# What makes a nanobody better against CutA?

The target is the divalent-cation tolerance protein CutA from an unclassified member of the Elusimicrobiota.

Target sequence: MATQYDLCFVTAGDRKTADEIASGLLKERLAACVSLVPGLESSYWWKDRIEKSSEILLMIKTRRALREDIIQFVKARHPYAVPETIFTEIDGAAANYLDWIGANTLFTTNIPLDKAAGTEKEL

Starting nanobody, numbered sequentially along the chain: EVQLQASGGGLVQAGGSLRLSCAASRSLSDFDVLGWYRQAPGKQRELVASITSEGYIYYPDSVKGRFAISRDNAENTVYLQMNSLKPEDTAVYYCNTKTFDGDTFWGQGTQVTVSS

Backbone model:
Amino acid sequence: MATQYDLCFVTAGDRKTADEIASGLLKERLAACVSLVPGLESSYWWKDRIEKSSEILLMIKTRRALREDIIQFVKARHPYAVPETIFTEIDGAAANYLDWIGANTLFTTNIPLDKAAGTEKEL
Amino acid sequence: EVQLQASGGGLVQAGGSLRLSCAASRSLSDFDVLGWYRQAPGKQRELVASITSEGYIYYPDSVKGRFAISRDNAENTVYLQMNSLKPEDTAVYYCNTKTFDGDTFWGQGTQVTVSS
């Protein structure tokens, strides 16, 4: 069964755009982690031709509940008219890793050192 | 469809307290994130408190230590306790929910006015 957390993929055409999106997602607590993977070579259909471009992949660990917020965030900052923002559900992972994702999305700036530290719960 | 009914706003003197309520038309267990936002005239809507299904809570520095979010699952209601209110807290306050599938719902706003 899927967890409540997602991997999200965004592609950017240059490093400046990738850095701005990654930094902003983290500052807004829309993501627990953003990994930038350079060296992406994209081939795609455009106007009946196969076009190629060099891009940067952003791998984003987040909670599924934030999908709409991430889409709007990227749309507002991405130079493409139709920016790529796609999601896949995380089916499973180590429980402490999932806890870490949850603690760092819509959460204070405290960084959890383990499951007993850095996270406040008030229920 | 989800309906959210926010209430509890009003006029209060600086240093005073208010408690906002947001009644949901569905069980709160259907939502992963519950939040309160505020918007002053001419400004963007800003988050002032959120709580996740796991119980993680976030406050921005501007309200931390003064505001407290909570929920009552039996009443399907989210609360915002606002203490030590300042004139800069004057805004329309909105509640917001996000489902586990990523759908977002907003309540109607309730006005909070803090006089000096």

All structures here are modelled, and every verdict on binding is a calculation, drawn from how a structure prediction model rated the interface, not a measurement.

## Val33Ile/Ser50Ile/Asp101Gln

The first candidate changes three binder loops of the starting design. In CDR1, Val33 lightly touches the target's Arg63 and Ala65. In CDR2, the side chain of Ser50 hydrogen-bonds to the backbone of the target's Leu106. In CDR3, Asp101 grazes the target's Arg64. Do two larger hydrophobic residues and a neutral glutamine help?

Result: the candidate is favored by the calculation and becomes the incumbent, so all three changes are carried forward. Ile33 now packs against target Arg63, Ala65 and Leu66, and Ile50 packs on target Leu106 in place of the hydrogen bond. Gln101 still makes only light contact, with target Arg64 and Arg67. The binder shifts its pose, and Tyr58 loses its packing on target Leu106. The likely reason is the added hydrophobic surface at 33 and 50, though the three changes are not separated.

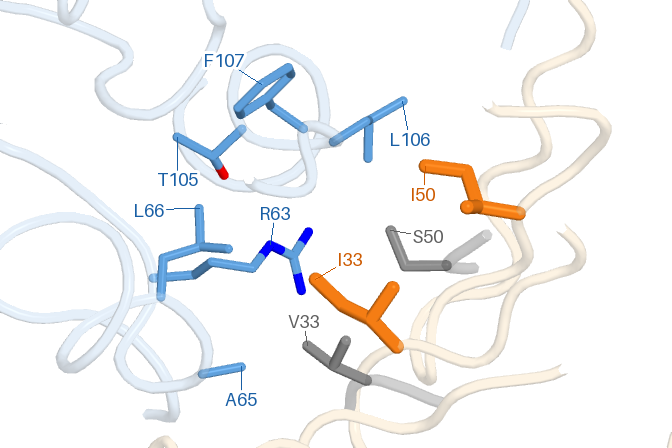
Val33Ile and Ser50Ile near target Arg63, Ala65, Leu66 and Leu106, with old side chains gray, new ones orange and target residues blue. Each close-up shows one of several predicted models, with close polar atoms joined by dashes; some don't hold up in repeat predictions, and the text doesn't count them.

## Asp32Lys/Thr52Asn/Tyr56Ala

In the incumbent, the binder's Asp32 (CDR1) forms a salt bridge with target Arg63, hydrogen-bonds to target Gln4 and packs on target Ala65. Thr52 (CDR2) packs on target Arg63. The side chain of Tyr56 (CDR2) hydrogen-bonds to the backbone of target Asp99 and packs on target Gly102, Ala103 and Leu106. What happens when all three are replaced?

Result: a large predicted loss; the incumbent stays. The model cannot settle on a reliable position for this binder, so no new contacts can be read. Lys32 probably hurts by setting a positive charge near target Arg63, where a negative one had been.

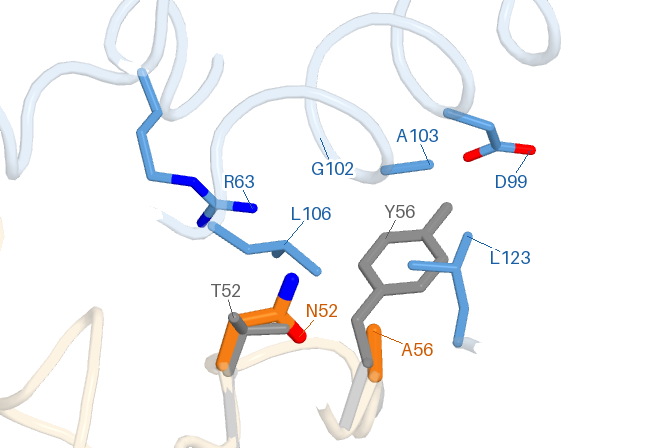
Tyr56Ala and Thr52Asn, with the variant laid onto the earlier design's pose, near target Arg63, Asp99, Gly102, Ala103 and Leu106.

## Ile50Met/Ser53Gly/Tyr56Lys

All three changes fall in the binder's CDR2. Ile50 packs on target Leu106, Ser53 hydrogen-bonds to target Gln4, and Tyr56 holds the backbone of target Asp99 while packing on target Gly102, Ala103 and Leu106. Can methionine, glycine and lysine take over?

Result: the candidate is strongly disfavored by the calculation, and the incumbent stays. The predicted complex is too uncertain to show what the new residues touch. Lys56 lacks the aromatic ring of tyrosine, which may cost the packing there, but the effect of each change is not isolated.

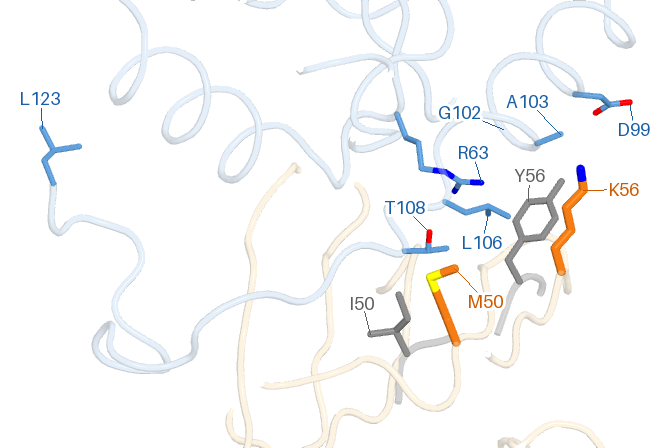
Tyr56Lys and Ile50Met near target Asp99, Gly102, Ala103, Leu106 and Thr108.

## Tyr58Ile/Gly102Thr/Asp103His

These binder positions touch the target lightly. Tyr58 (CDR2) brushes target Leu106. Gly102 (CDR3) lies close to target Arg64, Ala65, Arg67 and Glu68. Asp103, beside it, has no steady partner. With so little contact to lose, are these positions free to change?

Result: apparently not as a set. The candidate is predicted to bind far more weakly, and the incumbent stays. No dependable arrangement emerges from the model, so the new contacts are unknown. One plausible cause is that Thr102 adds bulk where glycine has no side chain and the target is close.

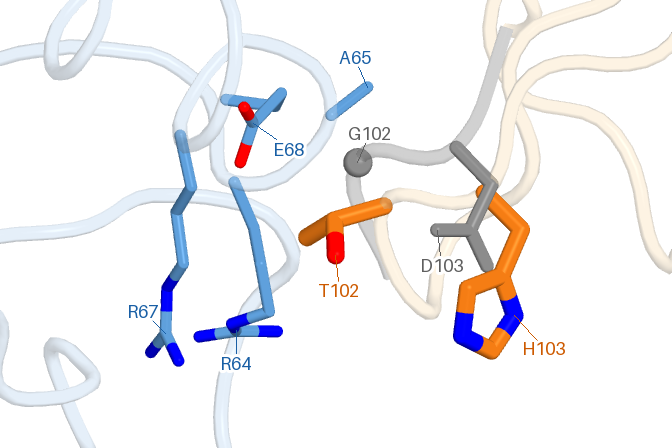
Gly102Thr and Asp103His near target Arg64, Ala65, Arg67 and Glu68.

## Thr52Gly/Thr99Val/Gly102Arg

The binder's Thr52 (CDR2) packs on target Arg63. Thr99 (CDR3) only grazes target Ala65, and Gly102 (CDR3) lightly meets target Arg64, Ala65, Arg67 and Glu68. Does this candidate, which removes one side chain and adds a long one, improve on the incumbent?

Result: it is much less likely to bind, by the model, and the incumbent stays. The binder's placement is not trustworthy enough to list new contacts. Gly52 has no side chain to pack on target Arg63, which may account for part of the loss; the share of the other two changes is unknown.

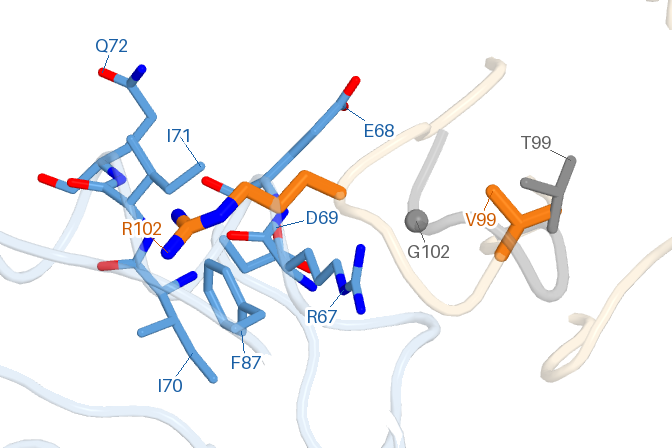
Gly102Arg and Thr99Val, with the variant laid onto the earlier design's pose, near target Arg67, Glu68 and Asp69.

## Asp32Leu/Tyr56Phe/Thr99Val

Binder Asp32 again faces target Arg63, Gln4 and Ala65, with a salt bridge to the arginine. Tyr56 hydrogen-bonds through its side chain to the backbone of target Asp99 and packs on target Gly102, Ala103 and Leu106. Thr99 brushes target Ala65. Tyr56Phe keeps the ring and removes only the hydroxyl. Is the result close to the incumbent?

Result: no, the candidate is predicted to be strongly deleterious, and the incumbent stays. The model leaves the complex unresolved. Leu32 cannot form a salt bridge with target Arg63, a likely contributor, while Phe56 also gives up a hydrogen bond; the two effects cannot be told apart here.

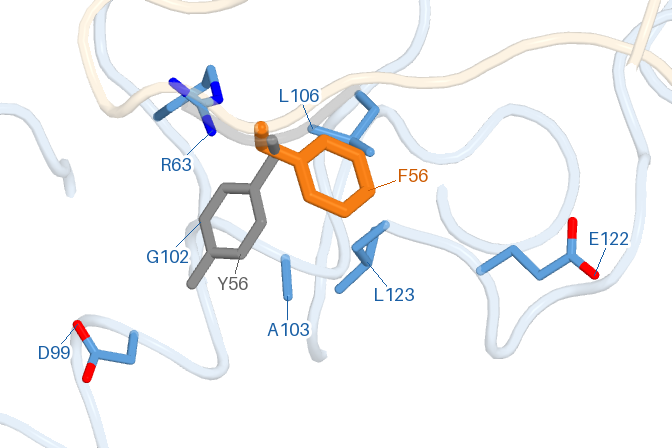
Tyr56Phe, with the variant laid onto the earlier design's pose, near target Asp99, Gly102, Ala103 and Leu106.

## Ile33Lys/Thr52His/Asp103Gly

Binder Ile33 (CDR1) packs on target Arg63, Ala65 and Leu66. Thr52 (CDR2) packs on target Arg63 too, and Asp103 (CDR3) has no steady target contact. How does the candidate fare with a lysine, a histidine and a glycine in their places?

Result: a large predicted loss, leaving the incumbent in place. Where the binder would sit is unclear, so its contacts are too. Lys33 probably suits this spot badly, since it brings a positive charge close to target Arg63.

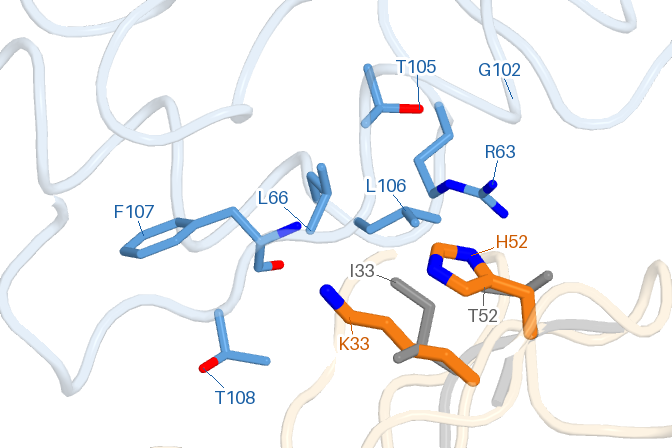
Ile33Lys and Thr52His, with the variant laid onto the earlier design's pose, near target Arg63, Leu66 and Leu106.

## Thr99Tyr/Gly102Glu/Asp103Ala

This candidate changes only the binder's CDR3. Thr99 lightly touches target Ala65, Gly102 lies near target Arg64, Ala65, Arg67 and Glu68, and Asp103 makes no lasting contact. Could larger side chains at 99 and 102 find new partners?

Result: the calculation strongly disfavors the candidate, and the incumbent stays. No new partners can be named, because the predicted pose is unreliable. Added size at 99 and 102, where the loop already runs close to the target, is a reasonable suspect.

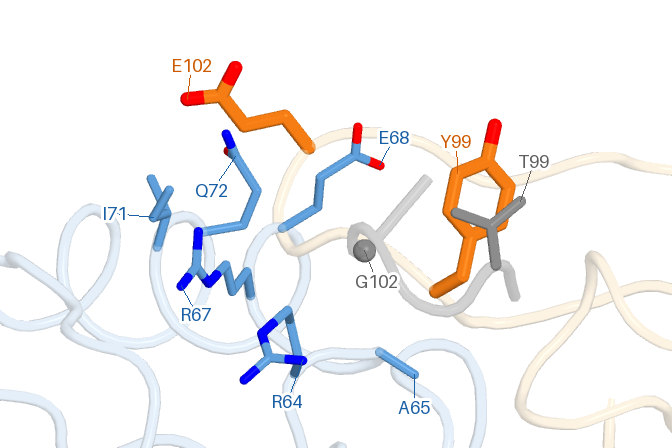
Gly102Glu and Thr99Tyr, with the variant laid onto the earlier design's pose, near target Arg64, Ala65, Arg67 and Glu68.

## Ile33Leu/Glu54Lys/Asp103Ile

Binder Ile33 packs on target Arg63, Ala65 and Leu66. Glu54 (CDR2) forms a salt bridge with target Arg63, hydrogen-bonds to target Gln4 and Tyr5, and packs on Gln4. Asp103 has no steady contact. One change is mild, one reverses a charge, and one swaps a charge for a hydrophobic side chain. What is the net effect?

Result: this candidate is predicted to bind far more weakly than the incumbent, which stays. The model offers no firm view of the altered interface. Lys54 would likely repel target Arg63 where glutamate attracts it, but the candidate does not show how much Leu33 or Ile103 matters.

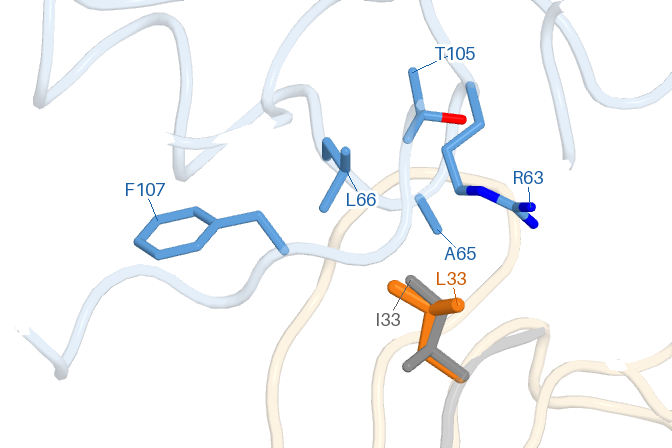
Ile33Leu, with the variant laid onto the earlier design's pose, near target Arg63, Ala65 and Leu66.

## Asp32Asn/Asp103Glu/Thr104Pro

Asparagine is close to aspartate in size but carries no charge. In the binder, Asp32 pairs with target Arg63, hydrogen-bonds to target Gln4 and packs on target Ala65. Asp103 has no steady partner, and Thr104 (CDR3) grazes target Asp69. Is a near match at 32 enough?

Result: the candidate is much less likely to bind, by the model, so the incumbent stays. Its binding mode cannot be read with any confidence. Asn32 cannot make the salt bridge to target Arg63, which may be one reason, though Glu103 and Pro104 could matter as well.

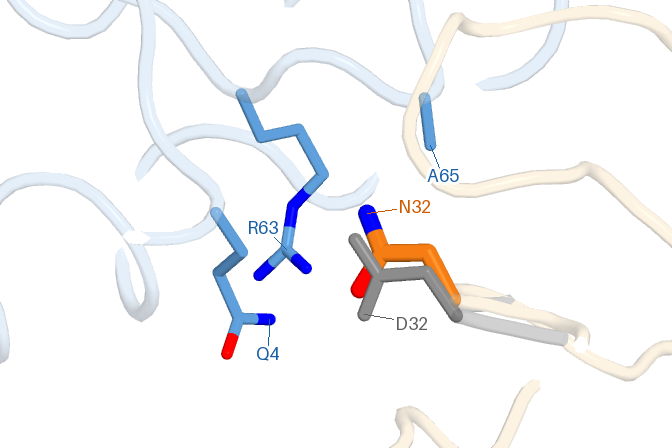
Asp32Asn, with the variant laid onto the earlier design's pose, near target Gln4, Arg63 and Ala65.

## Tyr56Asn/Tyr58Lys/Lys98Ala

Binder Tyr56 hydrogen-bonds to the backbone of target Asp99 and packs on target Gly102, Ala103 and Leu106. Tyr58 brushes target Leu106. Lys98 (CDR3) packs on target Leu66 and forms a salt bridge with target Asp69. Can the interface survive losing two aromatic rings and this lysine?

Result: the change is predicted to be strongly deleterious, and the incumbent stays. The model does not say clearly how this binder would dock. Ala98 has no charge to pair with target Asp69, a probable part of the cost.

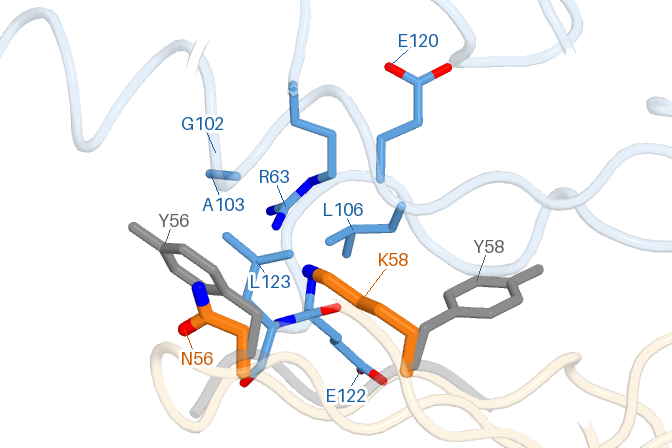
Tyr56Asn and Tyr58Lys, with the variant laid onto the earlier design's pose, near target Gly102, Ala103 and Leu106.

## Tyr58Leu/Phe100Met/Asp103Ser

Binder Tyr58 (CDR2) barely reaches target Leu106. Phe100 (CDR3) packs on target Gln4. Asp103 (CDR3) has no steady contact, although target Glu68, also negative, lies in its neighborhood. Does this candidate do better with leucine, methionine and serine?

Result: a predicted gain. The candidate becomes the incumbent, and all three changes are carried forward. Ser103 hydrogen-bonds to target Glu68, plausibly because it is small, polar and free of the like charge. Leu58 lightly touches target Leu106 and Thr108, while Met100 makes only light contact with target Gln4 and Arg64. Elsewhere, Lys98 packs on target Phe107, and Gly102 forms a backbone-to-backbone hydrogen bond with target Glu68. Ile33 gives up its packing on target Ala65, and Glu54 its hydrogen bond to target Gln4. The credit belongs to the set.

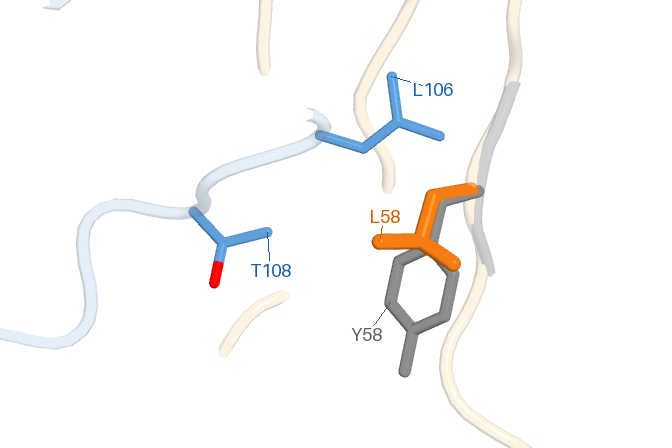
Tyr58Leu, with the old binder laid onto the new pose, near target Leu106 and Thr108.

## Ile33Leu/Glu54Thr/Ser103Asn

In the new incumbent, binder Ile33 packs on target Arg63. Glu54 keeps its salt bridge with target Arg63, its hydrogen bond to target Tyr5 and its packing on target Gln4. Ser103 hydrogen-bonds to target Glu68. Are leucine, threonine and asparagine acceptable substitutes?

Result: together they bring a large predicted loss, and the incumbent stays. The contacts of the new residues remain unknown, as the modelled pose is not dependable. Thr54 has no negative charge to offer target Arg63, which is a likely weakness.

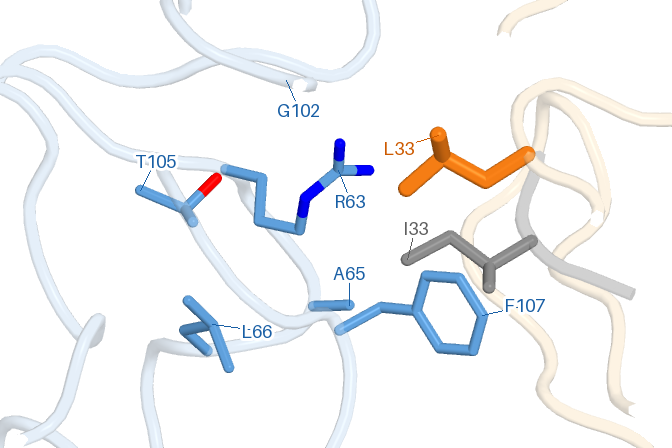
Ile33Leu near target Arg63, Ala65 and Leu66.

## Ile33Thr/Thr99Ile/Ser103Gly

Binder Ile33 packs on target Arg63, Thr99 grazes target Ala65, and Ser103 hydrogen-bonds to target Glu68. The candidate makes position 33 more polar, position 99 more hydrophobic, and removes the side chain at 103. Which way does the balance tip?

Result: the calculation comes down heavily against the candidate, and the incumbent stays. The model fails to define the interface. Gly103 has no side chain with which to hydrogen-bond to target Glu68, a plausible part of the loss.

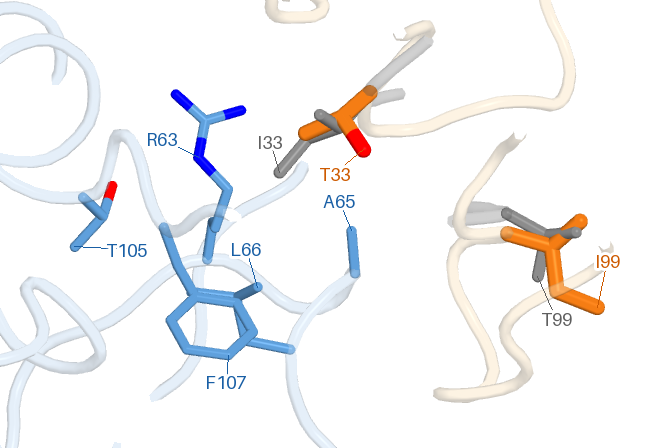
Ile33Thr and Thr99Ile, with the variant laid onto the earlier design's pose, near target Arg63, Ala65 and Leu66.

## Ile50Val/Tyr56Trp/Thr104Tyr

Binder Ile50 packs on target Leu106 and Thr108. Tyr56 hydrogen-bonds to the backbone of target Asp99 and packs on target Gly102, Ala103 and Leu106. Thr104 lightly touches target Glu68 and Asp69. Do larger aromatic residues at 56 and 104 add useful contact?

Result: they add contact, yet the candidate is predicted to bind far more weakly, and the incumbent stays. Trp56 keeps the hydrogen bond to Asp99 and packs on target Asp99, Gly102, Ala103, Glu120 and Lys121. Tyr104 packs on target Thr109. The pose shifts, bringing Ile51, Glu54 and Gly55 to target Lys121 and Glu122. In exchange, Val50 keeps only Thr108, Lys98 loses its packing on target Phe107, and Gly102 and Ser103 lose their hydrogen bonds to target Glu68. The extra bulk may force this trade, but the contacts alone do not explain so large a drop.

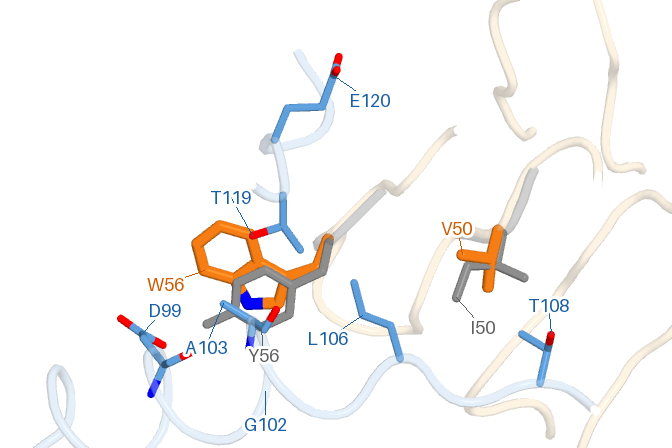
Tyr56Trp and Ile50Val, with the old binder laid onto the new pose, near target Asp99, Gly102, Ala103, Leu106 and Thr108.

## Ile50Ser/Met100Trp/Gly102Leu

Ile50Ser returns one binder position to its starting residue, giving up a side chain that packs on target Leu106 and Thr108. Met100 lightly touches target Gln4 and Arg64, and Gly102 pairs backbone to backbone with target Glu68. Does the candidate hold its ground?

Result: it is predicted to be strongly deleterious, and the incumbent stays. No credible pose is available for comparison. Ser50 is smaller and more polar than isoleucine, so it probably packs less well against target Leu106; Trp100 and Leu102 may also contribute.

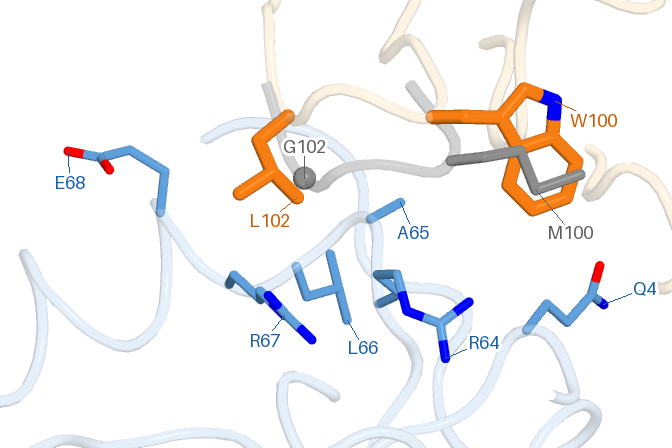
Gly102Leu and Met100Trp near target Gln4, Arg64, Ala65 and Glu68.

## Gln101Glu/Ser103Arg/Thr104His

All three changes are in the binder's CDR3. Gln101 grazes target Arg64 and Arg67, Ser103 hydrogen-bonds to target Glu68, and Thr104 lightly touches target Glu68 and Asp69. Do charged and larger residues improve on this?

Result: the candidate is much less likely to bind, by the model, and the incumbent stays. Glu101 touches the same two arginines as lightly as before. Arg103 and His104 both pack on target Glu68, Ile33 regains target Ala65, and Glu54 regains its hydrogen bond to target Gln4. Against that, Ile50 no longer packs on target Leu106, and Lys98 loses its salt bridge with target Asp69. That lost salt bridge may matter, but the contacts do not fully account for the size of the drop.

## Thr52Gly/Gly102Ala/Ser103Lys

Binder Thr52 packs on target Arg63, Gly102 pairs backbone to backbone with target Glu68, and Ser103 hydrogen-bonds to the same glutamate. Gly102Ala adds only a methyl group. Is this gentler set tolerated?

Result: the candidate is disfavored by the calculation, a plain loss, and the incumbent stays. Gly52 only grazes target Leu106, Ala102 packs on target Ala65, and Lys103 has no steady contact. As the pose shifts, Tyr56 packs on target Asp99 and Lys121 but loses its hydrogen bond to the Asp99 backbone and its packing on target Leu106. Gly55 gains a backbone-to-backbone hydrogen bond with target Glu122. The loss probably reflects the polar contacts given up at target Glu68 and Asp99.

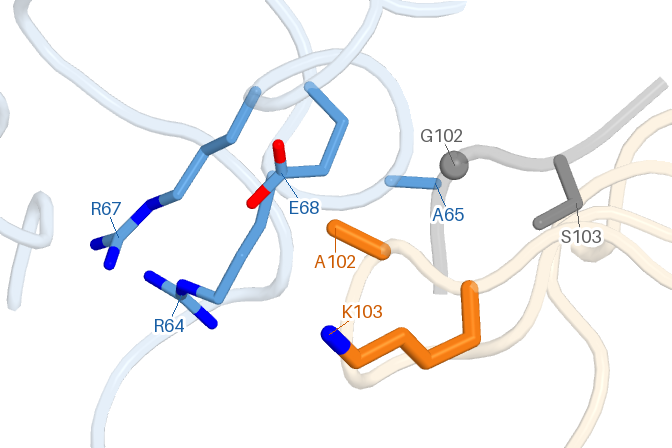
Gly102Ala and Ser103Lys near target Arg64, Ala65, Arg67 and Glu68.

## Ser53Pro/Leu58Val/Lys98Leu

Binder Ser53 (CDR2) hydrogen-bonds to target Gln4, and Leu58 brushes target Leu106 and Thr108. Lys98 packs on target Ala65, Leu66 and Phe107, forms a salt bridge with target Asp69 and hydrogen-bonds to target Thr109. Could a hydrophobic leucine at 98 do as well?

Result: the set brings a large predicted loss, and the incumbent stays. The model does not commit to a binding pose. Leu98 might still pack, but it cannot pair with the charge on target Asp69, a likely reason for at least part of the result.

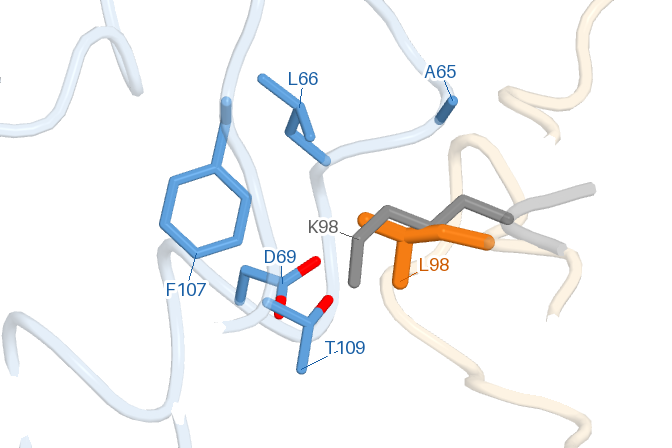
Lys98Leu, with the variant laid onto the earlier design's pose, near target Ala65, Leu66, Asp69, Phe107 and Thr109.

## The overall best design

The best design carries Val33Ile, Ser50Ile, Tyr58Leu, Phe100Met, Asp101Gln and Asp103Ser. It is predicted to bind far more tightly than the starting nanobody, and the model is confident in its interface.

Final sequence: EVQLQASGGGLVQAGGSLRLSCAASRSLSDFDILGWYRQAPGKQRELVAIITSEGYILYPDSVKGRFAISRDNAENTVYLQMNSLKPEDTAVYYCNTKTMQGSTFWGQGTQVTVSS

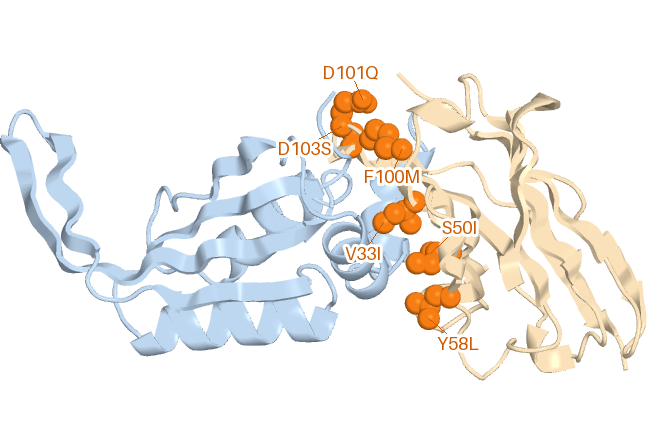
The whole final complex, target pale blue and binder pale orange, with the side chains that differ from the start as orange spheres.

## What this target wants from a binder

The predictions favor negative charge facing target Arg63. Binder Asp32 and Glu54 both supply it, and every candidate that removes either charge scores far worse, always alongside other changes. On the other side of the site, target Asp69 favors a positive charge: Lys98 supplies it, and both neutral replacements come with large predicted losses.

Between these charges, the predictions favor isoleucine at binder positions 33 and 50, packing on target Arg63 and on Leu106 and Thr108. Leucine, threonine and lysine at 33, and methionine, valine and serine at 50, all appear in losing sets. Tyr56 pairs an aromatic ring with a hydrogen bond to the backbone of target Asp99. Neither phenylalanine, without the hydroxyl, nor the larger tryptophan appears in a candidate that improves on it.

Small residues are favored where the binder runs close to the target. Thr52 packs on target Arg63, and Ser53 reaches target Gln4. Gly102 leaves room for a backbone hydrogen bond to target Glu68, and Ser103 adds one from its side chain. At 103, avoid relying on charge or bulk. Light contact is no license to change a residue either: replacements at Thr99 and Thr104 occur only in losing sets. Position 58 is more open, with leucine part of a winning set.

Most of these lessons come from changes made together, so they are leanings rather than isolated effects. The safest course by these predictions is to keep the charge pairs, the two isoleucines and Tyr56, and to avoid bulk at 102. More contact does not by itself mean a better predicted binder.